The target was a gene transfer agent protein from Sphingomonas, or possibly a single domain of one. Its binding site lay mostly on beta strands, where hydrophobic side chains mixed with polar ones, and extended into nearby loops.

Target sequence: MATSAKEAVEAAIYEALSSSVTVARVYQDVPEDAPYPLVIIGDMSSARLPGKEPSRDRIVTVHIITLVEASERAPLLALLAQVDAALDGETLHQPGWTIVGAFENDDAVLGDDGDYSGVSIFSFVALEG

The binder was a nanobody with this starting sequence: DVQLVESGGGLVQPGGSLRLSCAASGRTLSTYSMGWFRQAPGKEREFIGAINLRDGKKYYALSEKGRFTISRDNSKNTLYLQMNSLRPEDTAVYYCAASKSRYLYASGMADYWGQGTLVTVSS

Folding the sequences together gives this model.
Amino acid sequence: MATSAKEAVEAAIYEALSSSVTVARVYQDVPEDAPYPLVIIGDMSSARLPGKEPSRDRIVTVHIITLVEASERAPLLALLAQVDAALDGETLHQPGWTIVGAFENDDAVLGDDGDYSGVSIFSFVALEG
Amino acid sequence: DVQLVESGGGLVQPGGSLRLSCAASGRTLSTYSMGWFRQAPGKEREFIGAINLRDGKKYYALSEKGRFTISRDNSKNTLYLQMNSLRPEDTAVYYCAASKSRYLYASGMADYWGQGTLVTVSS
């Protein structure tokens, strides 16, 4: 079976984050005991490109989750900035796919045990060819 | 399939308190997180907080820290949202959500939604 847009986007994101994010490990599937800080390639959804004939081209929306173990926001903000720099406006490549990412928004949450978490939302235009 | 039913909404005065309930039923074994969102008129749906159902750990939007508390009845599939020191800007439809993922921080991460319960904060 040919690689889907979601599969291509996930692989592209993993490569981009793994090479650009220096302060955390990047995961698609998080081991139970993974040490902090870490970045998770989370939920993805896809939609067809508007106004085009049927194709496998997609707009893929991805949630990137960042986890830090700190009582201060600075480590979270630094990690969010690395994620943004790795993906926003970048042209990424996979076999048979050209992928262009755009930052949509991010936000921060605080766990009741003091751990900070972030979520970054990106949209990717994935074009087959 | 999972069904979520919110209740407890209504009219409350500024400074008052209100507790919302969300009853979950159906195929809940595959659900790892539940949470609360709200949508004010003319605004996008925004995250309030969530709980990981496996370990009980809670997460809150930084903007809502301190006034809202999530709790769960361990013997029931019921999630609560305690809202204190309510203000007119808290007026919104409040939604319960559930996810197959441990992480429920944004509306796009939810797999199941309730129909919502209206909270109006007004004199």

Every structure and binding effect described here was computed, and none was measured. Residues are numbered sequentially along each chain, not by an antibody scheme.

In the starting model, the nanobody's CDR2 loop and adjoining framework ran along target residues A108 to Y116, a stretch that includes an acidic turn. Its CDR3 loop reached the strands bearing target I40, H63, I65 and V119. Each candidate was made from the running best and compared with it.

Incorporating M109->Y was predicted to reduce affinity. This CDR3 methionine had rested against target H63 and I65, and with tyrosine the nanobody could not be placed reliably. A rigid ring may have been a poor fit where a flexible chain could adapt. The starting design remained the running best.

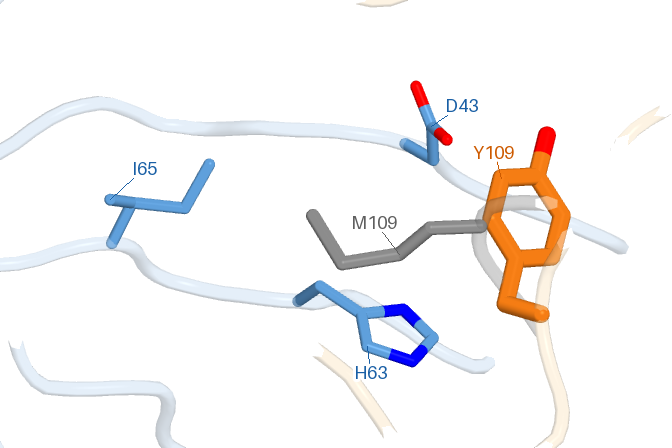
M109->Y near target D43, H63 and I65, overlaid on the earlier pose, with the old side chain gray, the new one orange and target residues blue. Each close-up shows one of several predicted models, with close polar atoms joined by dashes; some don't hold up in repeat predictions, and the text doesn't count them.

With K57->H, modelled binding dropped. The CDR2 lysine had formed salt bridges with target D113 and D115, while the mutant had no dependable pose. Histidine is shorter and mostly uncharged at neutral pH, so it probably could not replace that attraction.

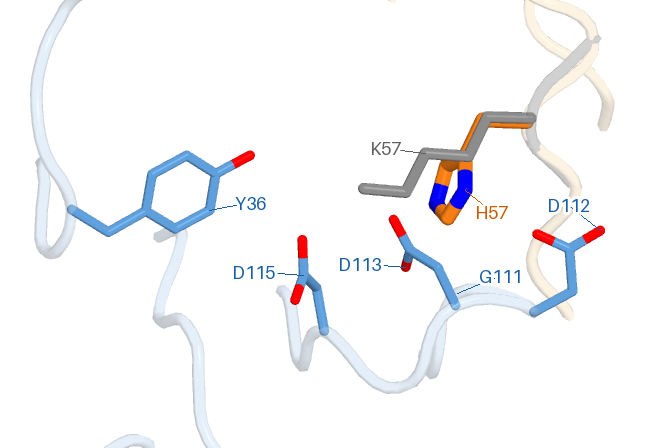
K57->H overlaid on the earlier pose, beside target D112, D113 and D115.

K57->Y left the nanobody a weaker binder in the prediction. Its placement was uncertain, but tyrosine has no positive charge to offer target D113 and D115, and its extra surface apparently did not compensate. The lysine stayed.

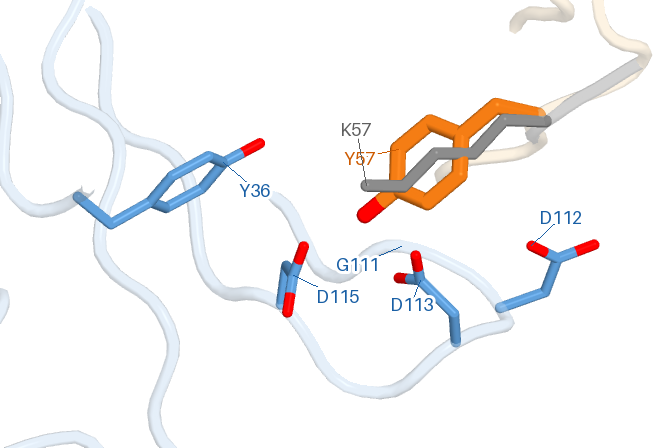
K57->Y overlaid on the earlier pose, with target Y36, D113 and D115.

Introducing R102->P was predicted to boost affinity. The CDR3 arginine had only grazed target V30, and proline made no consistent contact here, although binder Y59 gained one with target S117. Proline restricts the backbone, so it may have steadied the loop in a useful shape. This candidate became the running best.

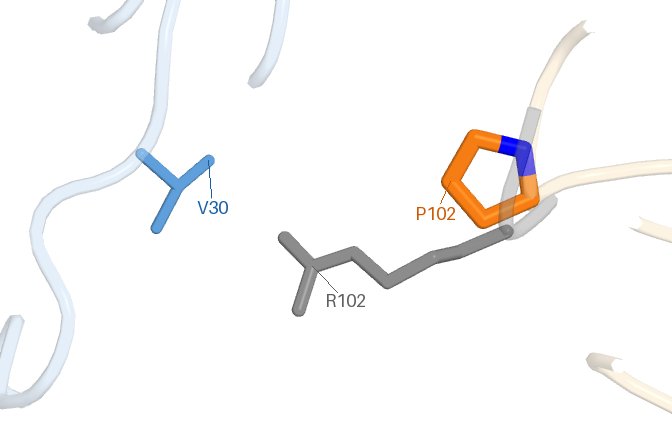
R102->P beside target V30.

When Y59->Q was tried, computed binding fell sharply. The CDR2 tyrosine had lain against target V109, G111 and S117, and glutamine gave no trustworthy pose. Those small target residues likely offered a shallow surface better covered by a flat ring than by a flexible polar chain.

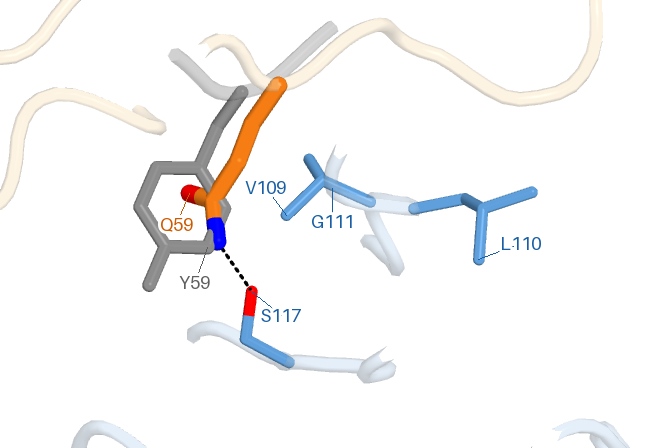
Y59->Q with target V109, L110, G111 and S117.

Y105->F made the nanobody a much stronger predicted binder. The CDR3 ring kept its contacts with target I65, V109, S117 and V119 and added L67, while binder Y103 picked up target V30. The mutation removed only a hydroxyl, a group that is costly to bury without a hydrogen-bond partner, which plausibly explains why this largely hydrophobic patch preferred phenylalanine. F105 was carried forward with P102.

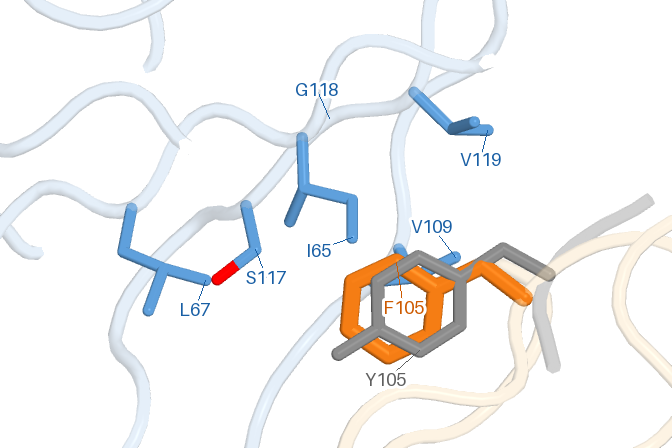
Y105->F among target I65, L67, V109, S117 and V119.

Incorporating K57->N cut predicted affinity steeply, and no reliable complex emerged. Asparagine can form hydrogen bonds, but it lacks the charge and reach that lysine had brought to the target's aspartates. As with histidine and tyrosine, lost charge pairing was the likely cause.

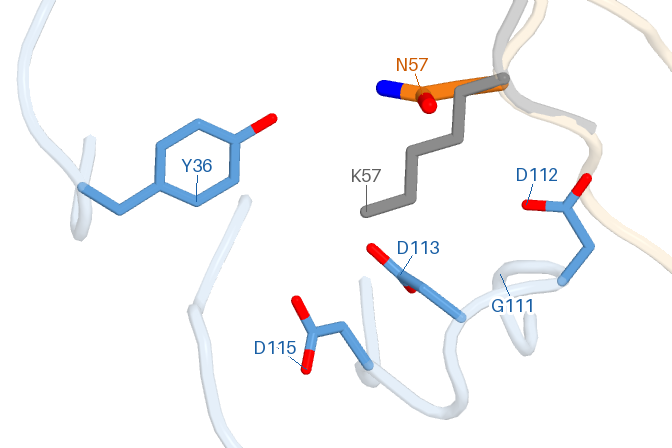
K57->N overlaid on the earlier pose, near target D112, D113 and D115.

With M109->T, binding dropped a long way in the model, and the pose became uncertain. Threonine is short and branched, and probably could not reach target H63 and I65 as methionine had. Together with the tyrosine result, this suggested a need for both length and flexibility.

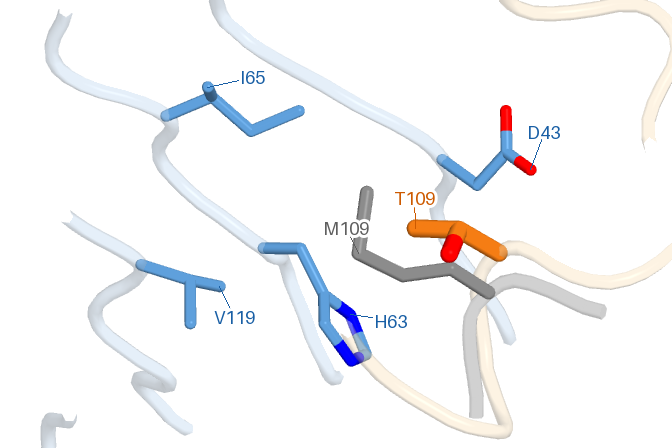
M109->T with target D43, H63, I65 and V119.

R54->K left predicted binding about the same. The CDR2 arginine had brushed target V30 and P31, whereas lysine made no lasting contact, and binder Y103 lost touch with target V30. Exchanging one positive residue for another at the rim seemed to matter little, and the running best kept R54.

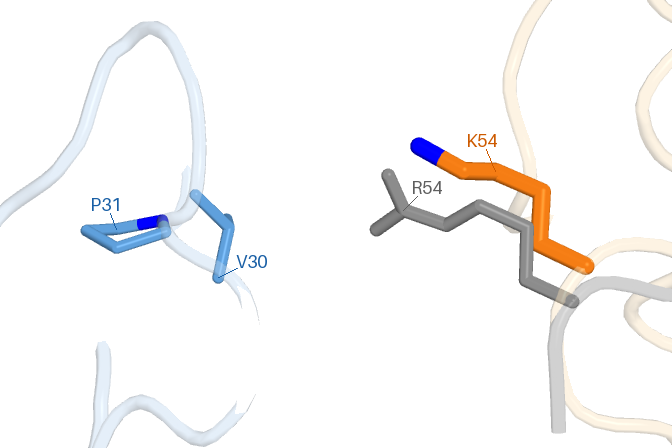
R54->K beside target V30 and P31.

Introducing L53->W was predicted to reduce affinity greatly. Neither side chain at this CDR2 position touched the target consistently, and the only contact lost was between binder Y103 and target V30. The contacts did not account for so large a drop.

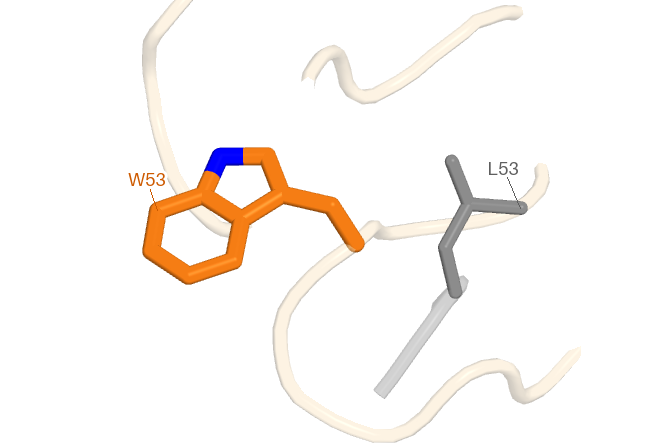
L53->W, with no target residue close enough to be drawn.

When Y103->T was tried, modelled binding fell heavily. The CDR3 tyrosine had spanned target V30, I40, I65 and L67, and without it the nanobody found no convincing position. Threonine was presumably too small to cover such a broad hydrophobic surface.

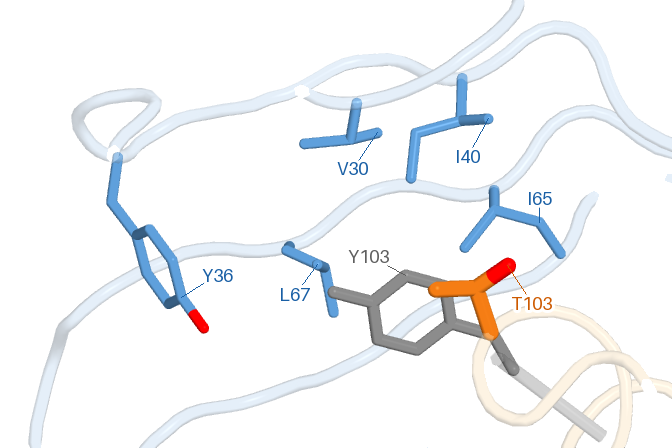
Y103->T with target V30, I40, I65 and L67.

L53->Y left the nanobody a stronger binder, according to the model. Like leucine, tyrosine made no stable target contact, though binder M109 gained one with target D43. The effect was probably indirect: tyrosine may have supported the binding loops in a way the bulkier tryptophan could not. Y53 joined P102 and F105 in the running best.

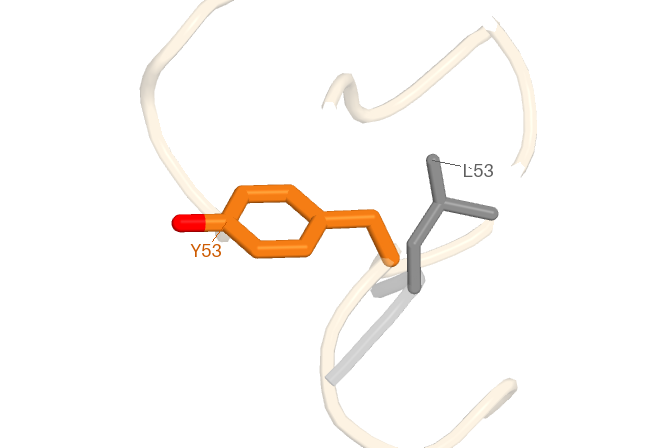
L53->Y, with no target residue near enough to appear.

Incorporating S107->V left predicted affinity essentially unaltered. Neither residue at this CDR3 position engaged the target steadily, which may be why the swap was tolerated. Binder R54 gained a hydrogen bond to the backbone of target V30 without evident benefit, and S107 was retained.

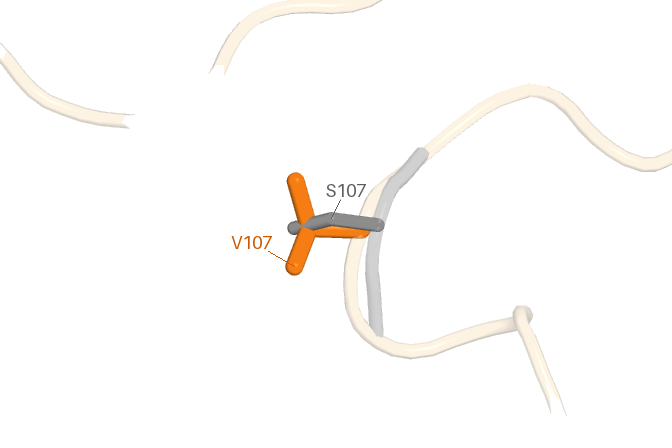
S107->V, with no target residue within drawing range.

With K58->N, computed binding dropped sharply. Both residues at this CDR2 position touched target D112 and shared a backbone-to-backbone hydrogen bond with it. Elsewhere, binder R54 gained a hydrogen bond to the backbone of target V30, but binder P102 and Y103 lost their contacts with that valine, and binder M109 lost target D43. Removing a positive charge near the acidic turn may have contributed, as may a shift in CDR3, but the local contacts gave no explanation.

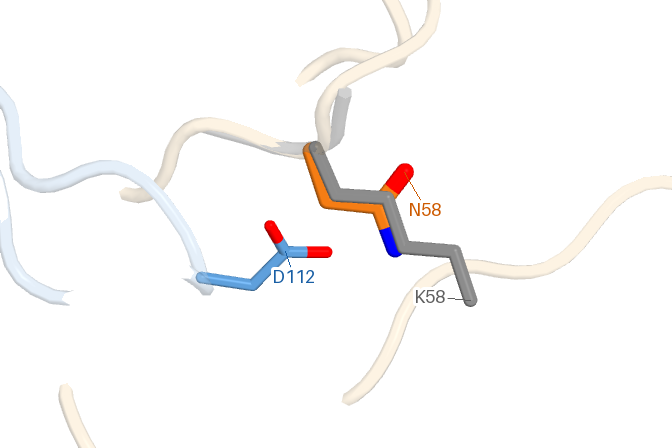
K58->N beside target D112.

F105->I made the nanobody a far weaker predicted binder, with no well-defined pose. Phenylalanine had covered target I65, V109, S117 and V119. Isoleucine is also hydrophobic, so the loss suggested that the ring's size and flat shape mattered too.

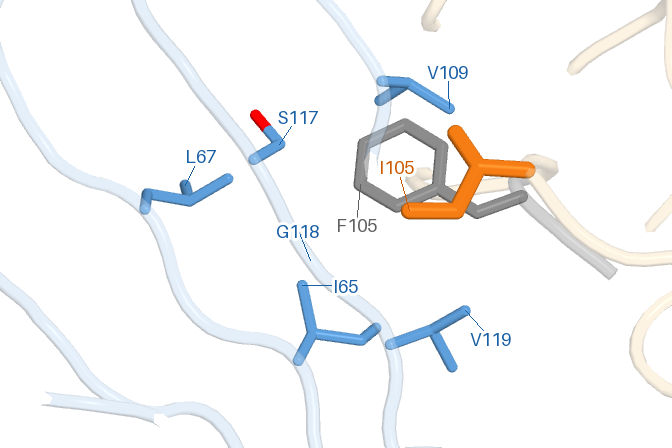
F105->I among target I65, V109, S117 and V119.

Introducing S99->N brought a large fall in predicted affinity. This serine near the start of CDR3 had no regular contact with the target, yet the mutant could not be placed with confidence. The contacts left this unexplained, though a larger side chain might have crowded the base of the loop.

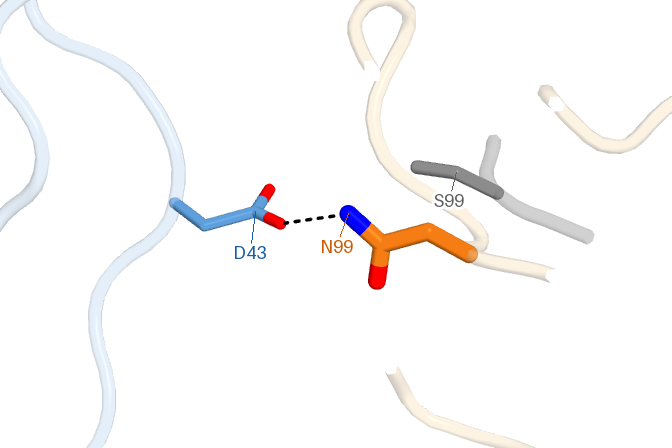
S99->N with target D43.

When G108->Y was tried, modelled binding declined. The CDR3 glycine had only skimmed target D43 and H63, while tyrosine hydrogen-bonded to target D107 and leaned on V119 and I121. Binder F105 and M109 also gained contacts, with target G118 and V119 respectively. However, binder K57 no longer packed against target D113, and binder P102 and Y103 came away from target V30. Making room for the ring may have disturbed the rest of the interface, and glycine stayed.

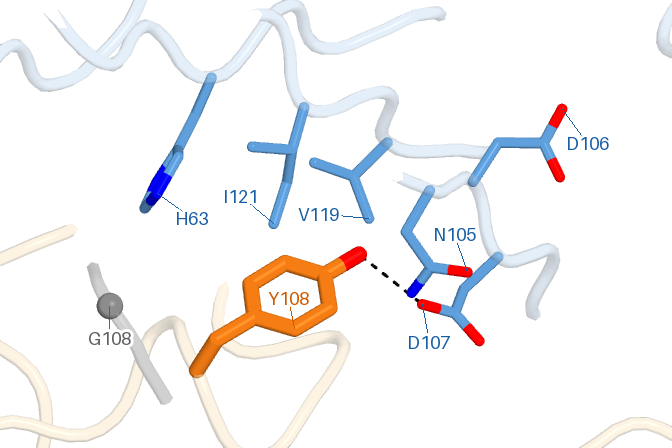
G108->Y with target H63, D107, V119 and I121.

F105->V left the nanobody a much weaker binder in the prediction, and its placement was unreliable. Valine is smaller still than isoleucine, and likely left much of the patch around target I65, V109 and V119 uncovered.

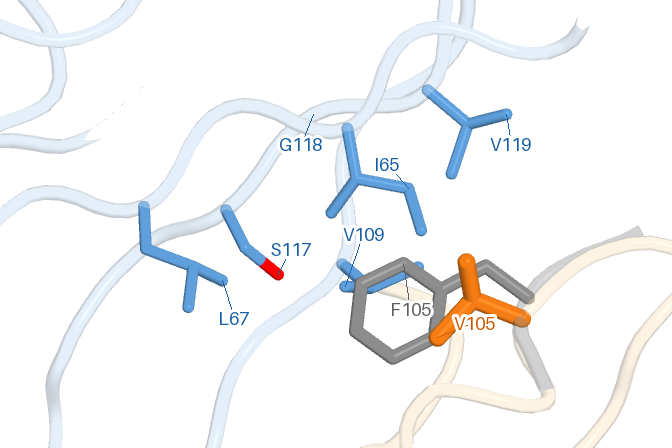
F105->V among target I65, V109, S117 and V119.

The best design overall carried L53->Y + R102->P + Y105->F. It ranked far above the start in predicted binding, and its modelled interface was of moderate confidence.

Final sequence: DVQLVESGGGLVQPGGSLRLSCAASGRTLSTYSMGWFRQAPGKEREFIGAINYRDGKKYYALSEKGRFTISRDNSKNTLYLQMNSLRPEDTAVYYCAASKSPYLFASGMADYWGQGTLVTVSS

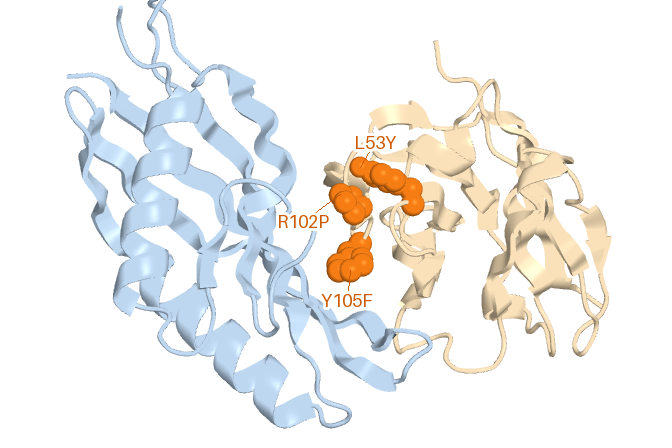
The final complex, with the target pale blue, the binder pale orange and side chains that differ from the start shown as orange spheres.

Against this target, the predictions favored a binder that covered the hydrophobic strands with aromatic rings. Binder position 105 did best with phenylalanine over target I65, V109 and V119, well ahead of tyrosine, isoleucine or valine. Binder Y103 covered target V30, I40, I65 and L67, and binder Y59 lay on target V109 and G111. Beside target H63 and I65, the long, flexible M109 was preferred to a ring or a short branched chain.

At the acidic turn, the predictions favored lysine at binder positions 57 and 58, the first forming a salt bridge with target D113. Backbone hydrogen bonds from binder K58 to target D112 and from binder Y60 to target L110 lined this edge. Framework residues F47, L62 and K65 added packing, although no framework position was varied.

Around those contacts, the models preferred proline at binder position 102 and tyrosine at 53, with small residues kept at 99 and 108. They disfavored removing either CDR2 lysine, replacing the interface rings with smaller nonaromatic side chains, putting tryptophan at 53, and adding a ring at 108, even though it brought new contacts.